User: The target is Arabidopsis thaliana ADP-ribosylation factor GTPase-activating protein AGD1: MHFAKLDDSPMFRQQMQSMEESAELLRLRCLRFYKGCRKYTEGLGEGYDADIGFVNALESFGGGHNDPVCVAFGGPVMTKFTIALREIGTYKEVLRSQVEHMLSDRLLQFVNGDVHEVKEARKRFDKATITYDQAREKYLSLRKSTRLDVAATIEEDLHSARTTFEQARFHLVSALSNAESKKRFEFLEAVSGTMDAHLRFFKQGYELLHQMEPFINQVLAYAHQ

The starting antibody Fv, numbered sequentially along each chain, is: VH: EVQLQESGPGLVKPSETLSLTCTVSGGSISDYHITWIRQPPGKGLEWMGTIYTSGSTAYNTAVQSRVTISVDTSKNQFSLKLSSVTAADTAVYYCARHETDSSGAFDIWGQGTMVTVSS VL: DIVMTQTPLSLSVTPGQPASISCRSSQSLLFSSGKTLLEWYLQKPGQSPQLLIYKVSNRFSGVPDRFSGSGSGTDFTLKISRVEAEDVGVYYCMQYIELPYTFGQGTKLEIK

Structure prediction before any mutation:
């Protein structure tokens, strides 16, 4: 994103206001996206809790190596299955954490941090603009008859107000530039990282269960006898 | 050296969307704000909207619910879309550039393209 | 919105004679930088508008010196010292101090 010139002008102020309006619209969309992301990660967490509960129940039923039920009906397969389910639960918790860190936290930073800073910078700029306008009006009303010490004070106040106005203007430009740069690349990176996290989760789960396939086939063949 | 050229269909049916492009040659579109201005036959000029170098836009409130201005940097083109058109939207449409305060608001204009809204 | 009012709306001039066009804005066009953001455009028959005068009195590149602009606050004037046949067209004033940018109604200049 590119400011063609930074000199104060009607076109510059109109561009800033347009960028602020665009940032606010994006903030609302990001807030909605964040809420969806929170719901998703809550669901993953609840799913993880349910997985652990299921594994605990299976272990109580048939996990013991000396239990006659375990010996008689394939305790080793049940033990392998509960171990695999516990590992898949671990992969799900890693996925939940990755989605939270890569996407949810970045969305919240944009909403509560980056756009908030734009709004605060706008407030400071508006206040500095009022002060500068007032100082200019006083300076322009100076007459030749004005006392030299009063005139000098008015000129000094004008210089100070102008300096503060330019600082506030630059700060607002910087806040807008920061927010704009984040929306261009960081959101795409965050979503792509989330997609990769899902790929890895399913790949790990598949590889783990695929190693169990010979055991499953043996037990199914035995059970059909 | 910088030139602007409008293009699009000359006839659009009522309630449909008018779609125009402004092609920039002889310069980079990243250096200029681009503005769309229209002129009904025999009448004056009306500012429709501006797209800034940042990609953000400002629109005339009279058309803001129906107008979209966008940029395609790969084609060095700007576009104007105006939805739900009526006979009142019949006009010559111009694109114009503004570089800065230093040389005025609109120093380069396209040649204009006539759009007629008719049944 | 800032209303820009031009007078006259039509002007018929003998070649070599002066012409004067007035533009009045509904509010001041003075920006905080000290610059007044009033422009004059000429639209020759069958052509797009072209910039003549920017910021009240500055002639754009290539504009003959017989064109001059003046004024302040809300009242502005474009003068042509000696009208030539090539000056035929519609003259518009425009403000860009605030959105929406607005134009005067236009003044059509014709040769007798």
């Amino acid at each position: 994103m590119h400011f063609a010139k930074l000199d104060d002008s009607p076109m510059f102020r109109q561009q800033m206001q347009s960028m602020e309006e665009s940032a606010e619209l994006l903030r609302l969309r990001c807030l909605r996206f964040y809420k969806g992301c929170r719901k998703y990660t809550e669901g993953l967490g609840e799913g993880y809790d349910a997985d652990i509960g299921f594994v605990n129940a299976l272990e109580s039923f048939g996990g013991g190596h000396n239990d006659p039920v375990c010996v008689a009906f394939g305790g080793p397969v049940m033990t392998k299955f509960t171990i695999a389910l516990r590992e898949i639960g671990t992969y799900k918790e890693v996925l939940r954490s990755q989605v939270e860190h890569m996407l949810s936290d970045r969305l919240l930073q944009f909403v509560n941090g980056d756009v908030h800073e734009v709004k605060e910078a706008r407030k400071r700029f508006d206040k500095a603009t009022i002060t500068y306008d007032q100082a200019r009006e006083k300076y322009l009303s100076l007459r030749k008859s004005t006392r030299l010490d009063v005139a000098a004070t008015i000129e000094e106040d004008l210089h100070s107000a102008r300096t503060t106005f330019e600082q506030a203007r630059f700060h607002l430009v910087s806040a807008l530039s920061n927010a704009e740069s984040k929306k261009r690349f960081e959101f795409l990176e965050a979503v792509s990282g989330t997609m990769d996290a899902h790929l890895r989760f399913f790949k790990q789960g598949y590889e783990l269960l695929h190693q169990m396939e010979p055991f499953i086939n043996q037990v199914l063949a035995y059970a059909h006898q | 050296e910088v030139q602007l050229q409008e293009s699009g269909p000359g006839l659009v049916k009522p309630s449909e969307t008018l779609s125009l492009t402004c092609t920039v040659s002889g310069g980079s579109i990243s250096d200029y704000h681009i503005t769309w201005i229209r002129q009904p036959p025999g009448k004056g000029l009306e500012w429709m909207g501006t797209i800034y170098t940042s990609g953000s836009t400002a629109y005339n409130t009279a058309v803001q619910s129906r107008v979209t201005i966008s940029v395609d940097t790969s084609k060095n083109q700007f576009s104007l879309k105006l939805s739900s058109v009526t006979a009142a939207d019949t006009a010559v449409y111009y694109c114009a550039r503004h570089e800065t305060d230093s040389s005025g608001a609109f120093d380069i204009w396209g040649q204009g393209t006539m759009v007629t809204v008719s049944s | 919105d800032i209303v820009m009012t031009q007078t006259p709306l039509s002007l018929s001039v003998t070649p070599g004679q002066p012409a004067s066009i007035s533009c009045r804005s509904s509010q001041s066009l003075l920006f905080s930088s000290g610059k007044t953001l009033l422009e004059w455009y000429l639209q020759k028959p069958g052509q797009s508008p072209q910039l003549l005068i920017y910021k009240v009195s500055n002639r754009f590149s290539g504009v003959p010196d017989r064109f001059s602009g003046s004024g302040s606050g809300t009242d502005f004037t474009l003068k042509i010292s000696r009208v030539e046949a090539e000056d035929v067209g519609v003259y518009y004033c425009m403000q860009y101090i605030e959105l929406p940018y607005t134009f005067g109604q236009g003044t059509k200049l014709e040769i007798k």

Expert: All structures and binding effects discussed here are computed, not measured.

User: Is the light-chain F31->N design predicted to bind less well than the starting reference?

Expert: Yes, less well. In CDR-L1, phenylalanine rests against target D8, S9, P10 and R13. Asparagine yields no reliable pose, which suggests that this patch needs the broad ring.

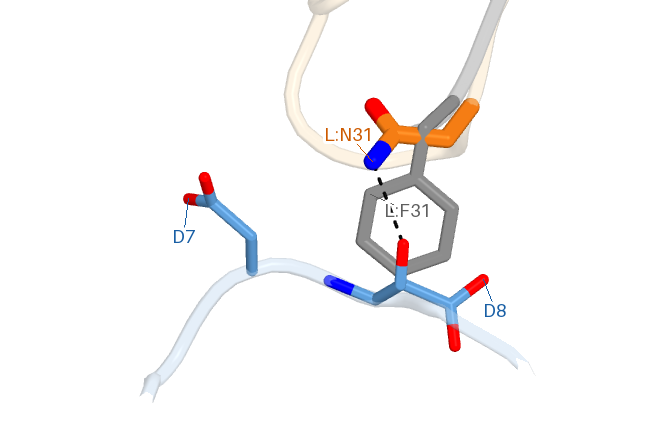
Light-chain F31->N near target D7 and D8, with the old binder overlaid on the new pose, the old side chain gray, the new orange and the target blue. Each close-up shows one of several predicted models, with close polar atoms joined by dashes; the discussion ignores those that don't recur across predictions.

User: True or false: heavy-chain S56->N would cost some predicted binding.

Expert: True, modelled binding drops. This CDR-H2 serine hydrogen-bonds to target S18 and nestles against S18 and M19. The asparagine design cannot be placed with confidence; its longer amide may fit poorly against the helix.

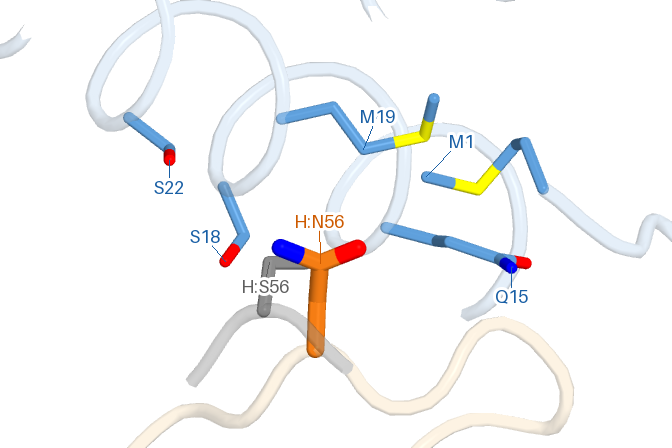
Heavy-chain S56->N near target Q15, S18 and M19.

User: Is light-chain Y96->V harmful or helpful?

Expert: Neither, the predictions suggest, so the reference stands. Both side chains only graze target P10 and Q14 from CDR-L3, so there is probably little to lose.

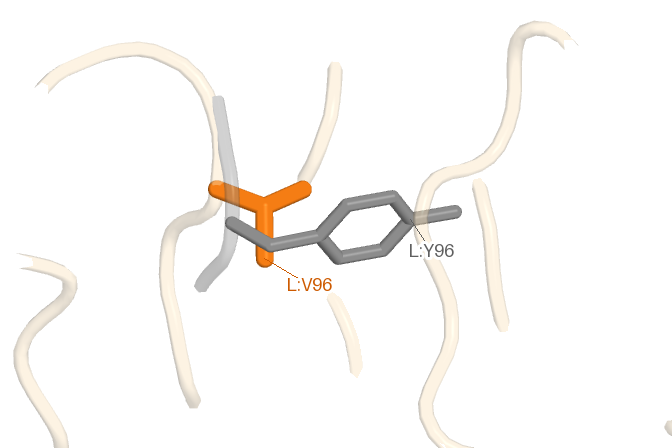
Light-chain Y96->V, with no target residue close enough to draw.

User: Evaluate the effect of heavy-chain S56->T on affinity.

Expert: Predicted affinity increases, and this becomes the reference. Threonine keeps serine's hydrogen bond to target S18 and its contact with S18 and M19, although the backbone of heavy-chain T57 loses its bond to target S18. The added methyl may fill space while preserving the short hydroxyl reach that asparagine lacks.

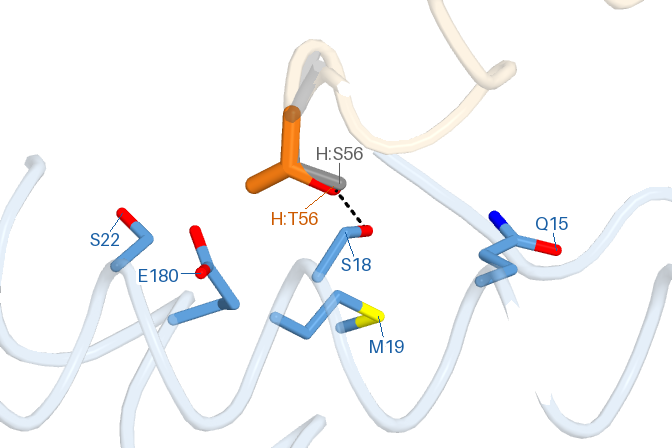
Heavy-chain S56->T near target S18, M19 and S22.

User: Determine whether binding rises after light-chain L99->Q.

Expert: No, it is predicted to fall. Glutamine keeps this CDR-L3 leucine's contact with target Q14 and adds a hydrogen bond to it, while some heavy-chain contacts rearrange. The new bond may not repay the cost of stripping water from the amide.

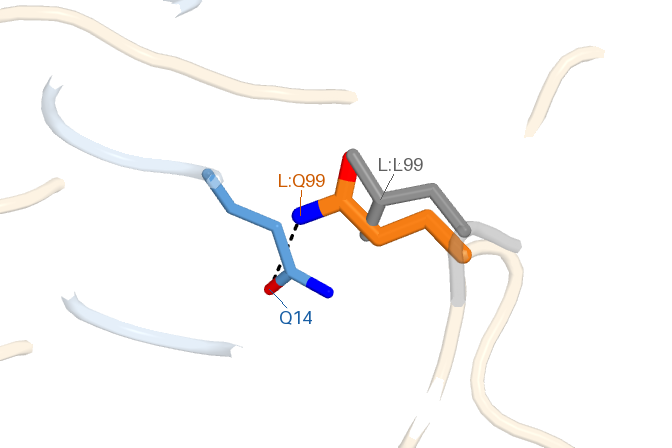
Light-chain L99->Q beside target Q14.

User: Does heavy-chain H33->F help or hurt?

Expert: Neither, as modelled, so histidine stays. It lies against target M11 from CDR-H1, and phenylalanine reaches both M11 and Q15. Elsewhere, target K5 gains a salt bridge with heavy-chain E99 but loses touch with heavy-chain T100. One ring seems to stand in for the other.

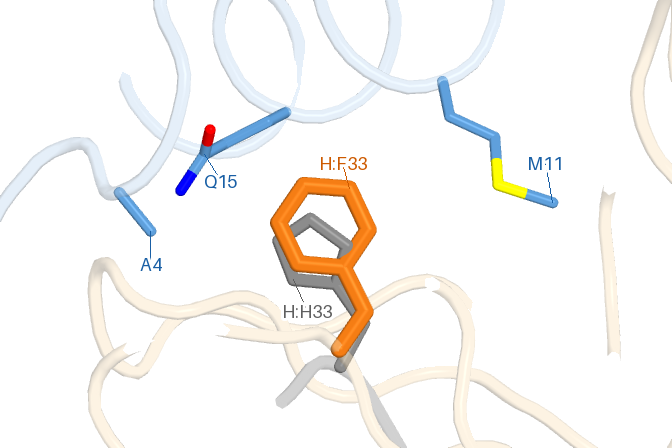
Heavy-chain H33->F near target A4, M11 and Q15.

User: Is the heavy-chain H33->S design expected to bind less well than the reference?

Expert: Yes, far less well, and no dependable pose emerges. Serine is probably too small to cover target M11 as histidine and phenylalanine do.

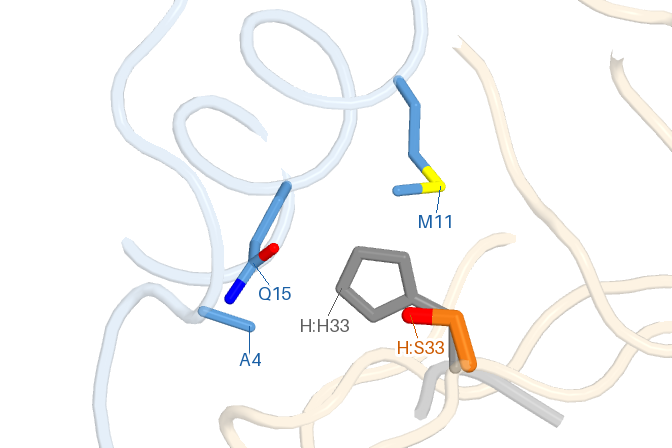
Heavy-chain H33->S near target A4, M11 and Q15.

User: True or false: heavy-chain H33->Y would cost some predicted binding.

Expert: False; it gains predicted binding and becomes the reference. Where histidine meets only target M11, tyrosine touches A4, M11 and Q15 and hydrogen-bonds to Q15. Since phenylalanine brings no gain, the hydroxyl likely matters. The pose also shifts: heavy-chain Y52 trades target Q14 and S18 for F3 and A4, and heavy-chain T53 loses its bond to the target H2 backbone.

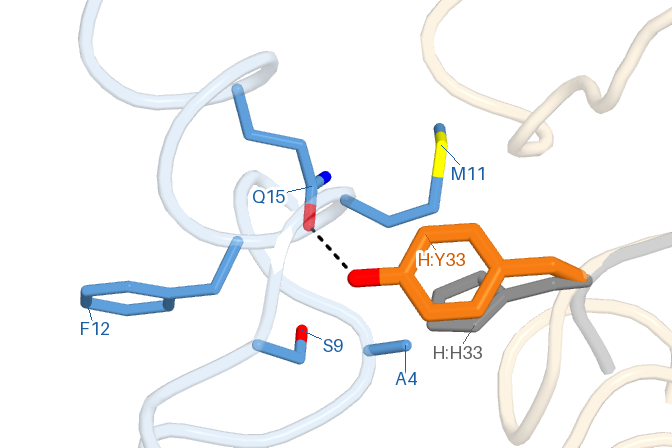
Heavy-chain H33->Y near target A4, M11 and Q15, with the old binder overlaid on the new pose.

User: Is heavy-chain T56->Y + light-chain L99->W harmful or helpful?

Expert: Very harmful, by prediction. In the shifted reference, the threonine touches target Q14 and Q15, and the leucine touches target P10. With both enlarged, the pose is uncertain. Crowding is plausible, but neither substitution can be blamed alone.

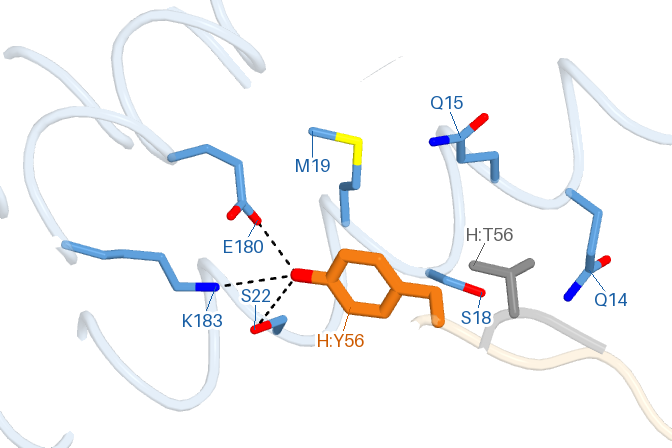
Heavy-chain T56->Y near target Q14, Q15, S18 and M19.

User: Evaluate the effect of heavy-chain D31->L + light-chain L37->H on affinity.

Expert: Computed affinity decreases. The aspartate only brushes target A4 and K5, and its replacement makes no lasting contact. Light-chain position 37 has none before or after. These local contacts do not explain the drop, though heavy-chain Y33 also loses its packing against target A4 and Q15.

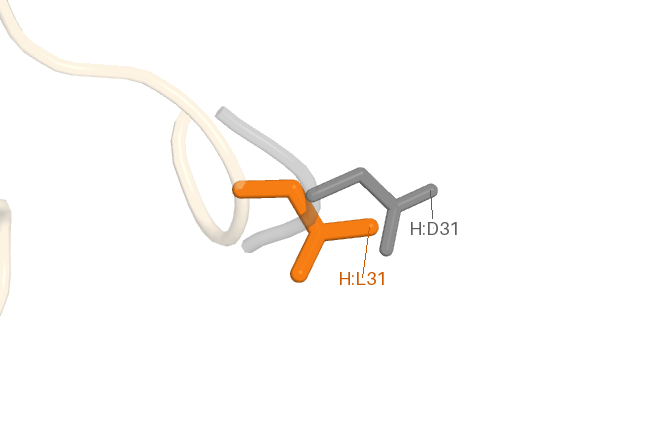
Heavy-chain D31->L, with no target residue close enough to draw.

User: Determine whether binding rises after light-chain S32->F.

Expert: No, modelled binding falls. This CDR-L1 serine hydrogen-bonds to target D8 and R13 and touches Y132 and F165. Phenylalanine spreads further, onto target T129, D133 and R136, and keeps a backbone bond to Y132, but gives up the bonds to D8 and R13. A nonpolar ring is probably a poor partner for such charged surroundings.

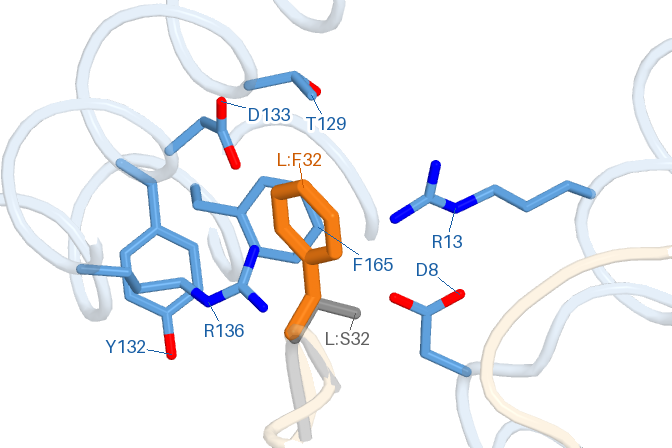
Light-chain S32->F near target D8, R13, Y132, D133 and R136.

User: Does heavy-chain A58->N + light-chain L37->Y help or hurt?

Expert: It helps, according to the predictions, and both enter the reference. The alanine touches target M11 and Q14, whereas asparagine hydrogen-bonds to the Q14 backbone. Tyrosine reaches target P10 and M11, where leucine has no stable contact. The pose shifts again, returning heavy-chain Y52 to target Q14 and S18 and taking heavy-chain Y33 off target M11. Either substitution, or both, could supply the gain.

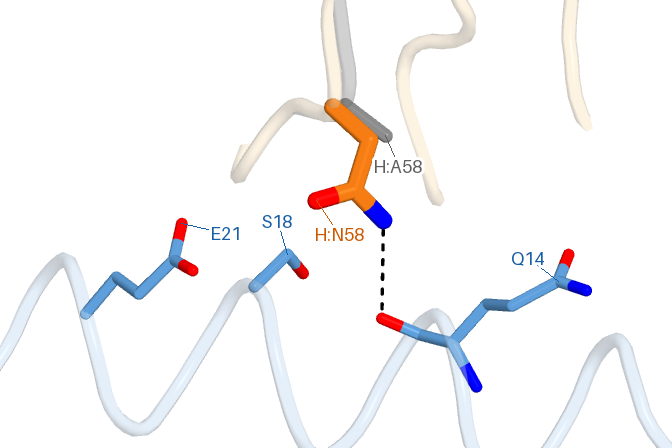
Heavy-chain A58->N near target Q14, S18 and E21, with the old binder overlaid on the new pose.

User: Is the light-chain S32->Q design predicted to bind less well than the reference?

Expert: No, about as well, so serine stays. In this pose it only skims target D8, R13, D133 and R136. Glutamine hydrogen-bonds to target R13 and D133, touches Y132 and bonds through its backbone to R136. Its polarity seems to suit the patch, but immobilizing a flexible side chain may cancel the benefit.

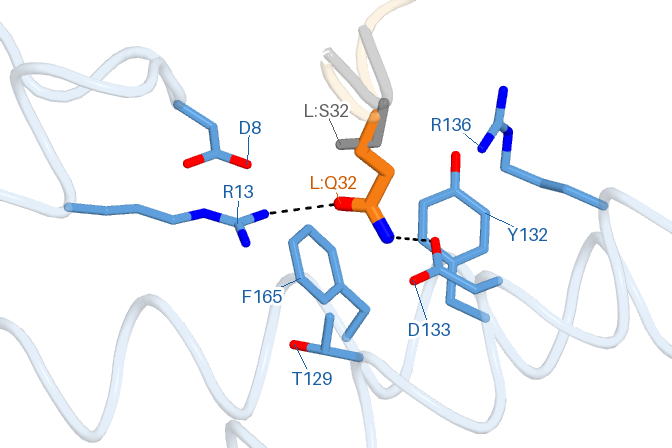
Light-chain S32->Q near target R13, Y132, D133 and R136.

User: True or false: heavy-chain Y33->T + heavy-chain T53->N would cost some predicted binding.

Expert: True, computed binding weakens. At heavy-chain 33, threonine loses tyrosine's hold on target Q15. At heavy-chain 53, asparagine keeps the bonds to target Q15 and the H2 backbone but drops that to the A4 backbone. Heavy-chain N58 also loses its bond to target Q14. A need for a ring at 33 would fit the serine result there, but this pair does not isolate it.

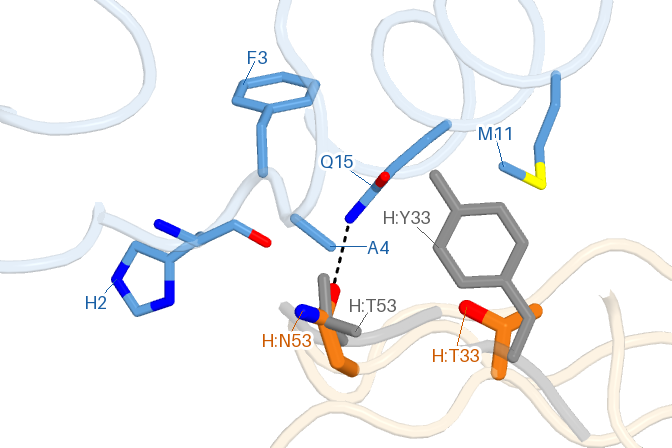
Heavy-chain Y33->T + heavy-chain T53->N near target H2, A4, M11 and Q15.

User: Which design is best overall?

Expert: The one carrying heavy-chain H33->Y + S56->T + A58->N with light-chain L37->Y. It is predicted to bind far better than the start, with moderate confidence in its interface.

Its sequence is: VH: EVQLQESGPGLVKPSETLSLTCTVSGGSISDYYITWIRQPPGKGLEWMGTIYTSGTTNYNTAVQSRVTISVDTSKNQFSLKLSSVTAADTAVYYCARHETDSSGAFDIWGQGTMVTVSS VL: DIVMTQTPLSLSVTPGQPASISCRSSQSLLFSSGKTYLEWYLQKPGQSPQLLIYKVSNRFSGVPDRFSGSGSGTDFTLKISRVEAEDVGVYYCMQYIELPYTFGQGTKLEIK

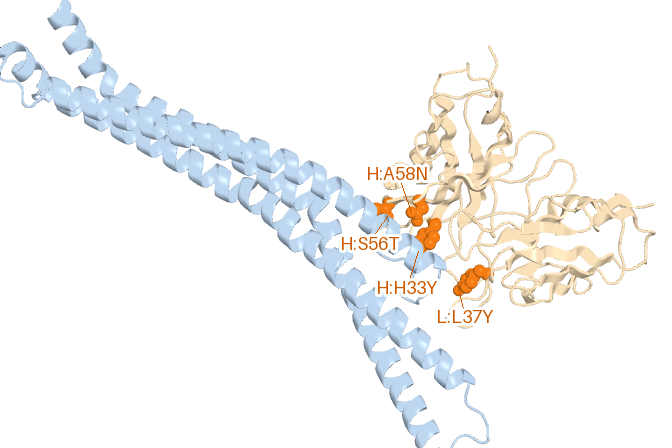
The final complex, with the target pale blue, the binder pale orange and side chains that differ from the start as orange spheres.

User: What does this target want from a binder?

Expert: The predictions favor rings over the target's D8 to R13 stretch: light-chain F31 along it, light-chain Y37 on P10 and M11, and heavy-chain H98 on M11. Further along the helix, they favor a hydroxyl-bearing ring at heavy-chain 33 for target Q15, and compact hydroxyl side chains at heavy-chain 53, 54 and 56 for target Q15, S18 and M19. Target Q14 is held by heavy-chain Y52 and N58 and light-chain L99 and Y101, although heavy-chain N58 and light-chain Y37 are supported only as a pair.

They disfavor small replacements for the rings at light-chain 31 and heavy-chain 33, asparagine at heavy-chain 56, glutamine at light-chain 99, bulky aromatics at those last two positions together, and phenylalanine at light-chain 32. Extra contacts alone do not ensure better predicted binding.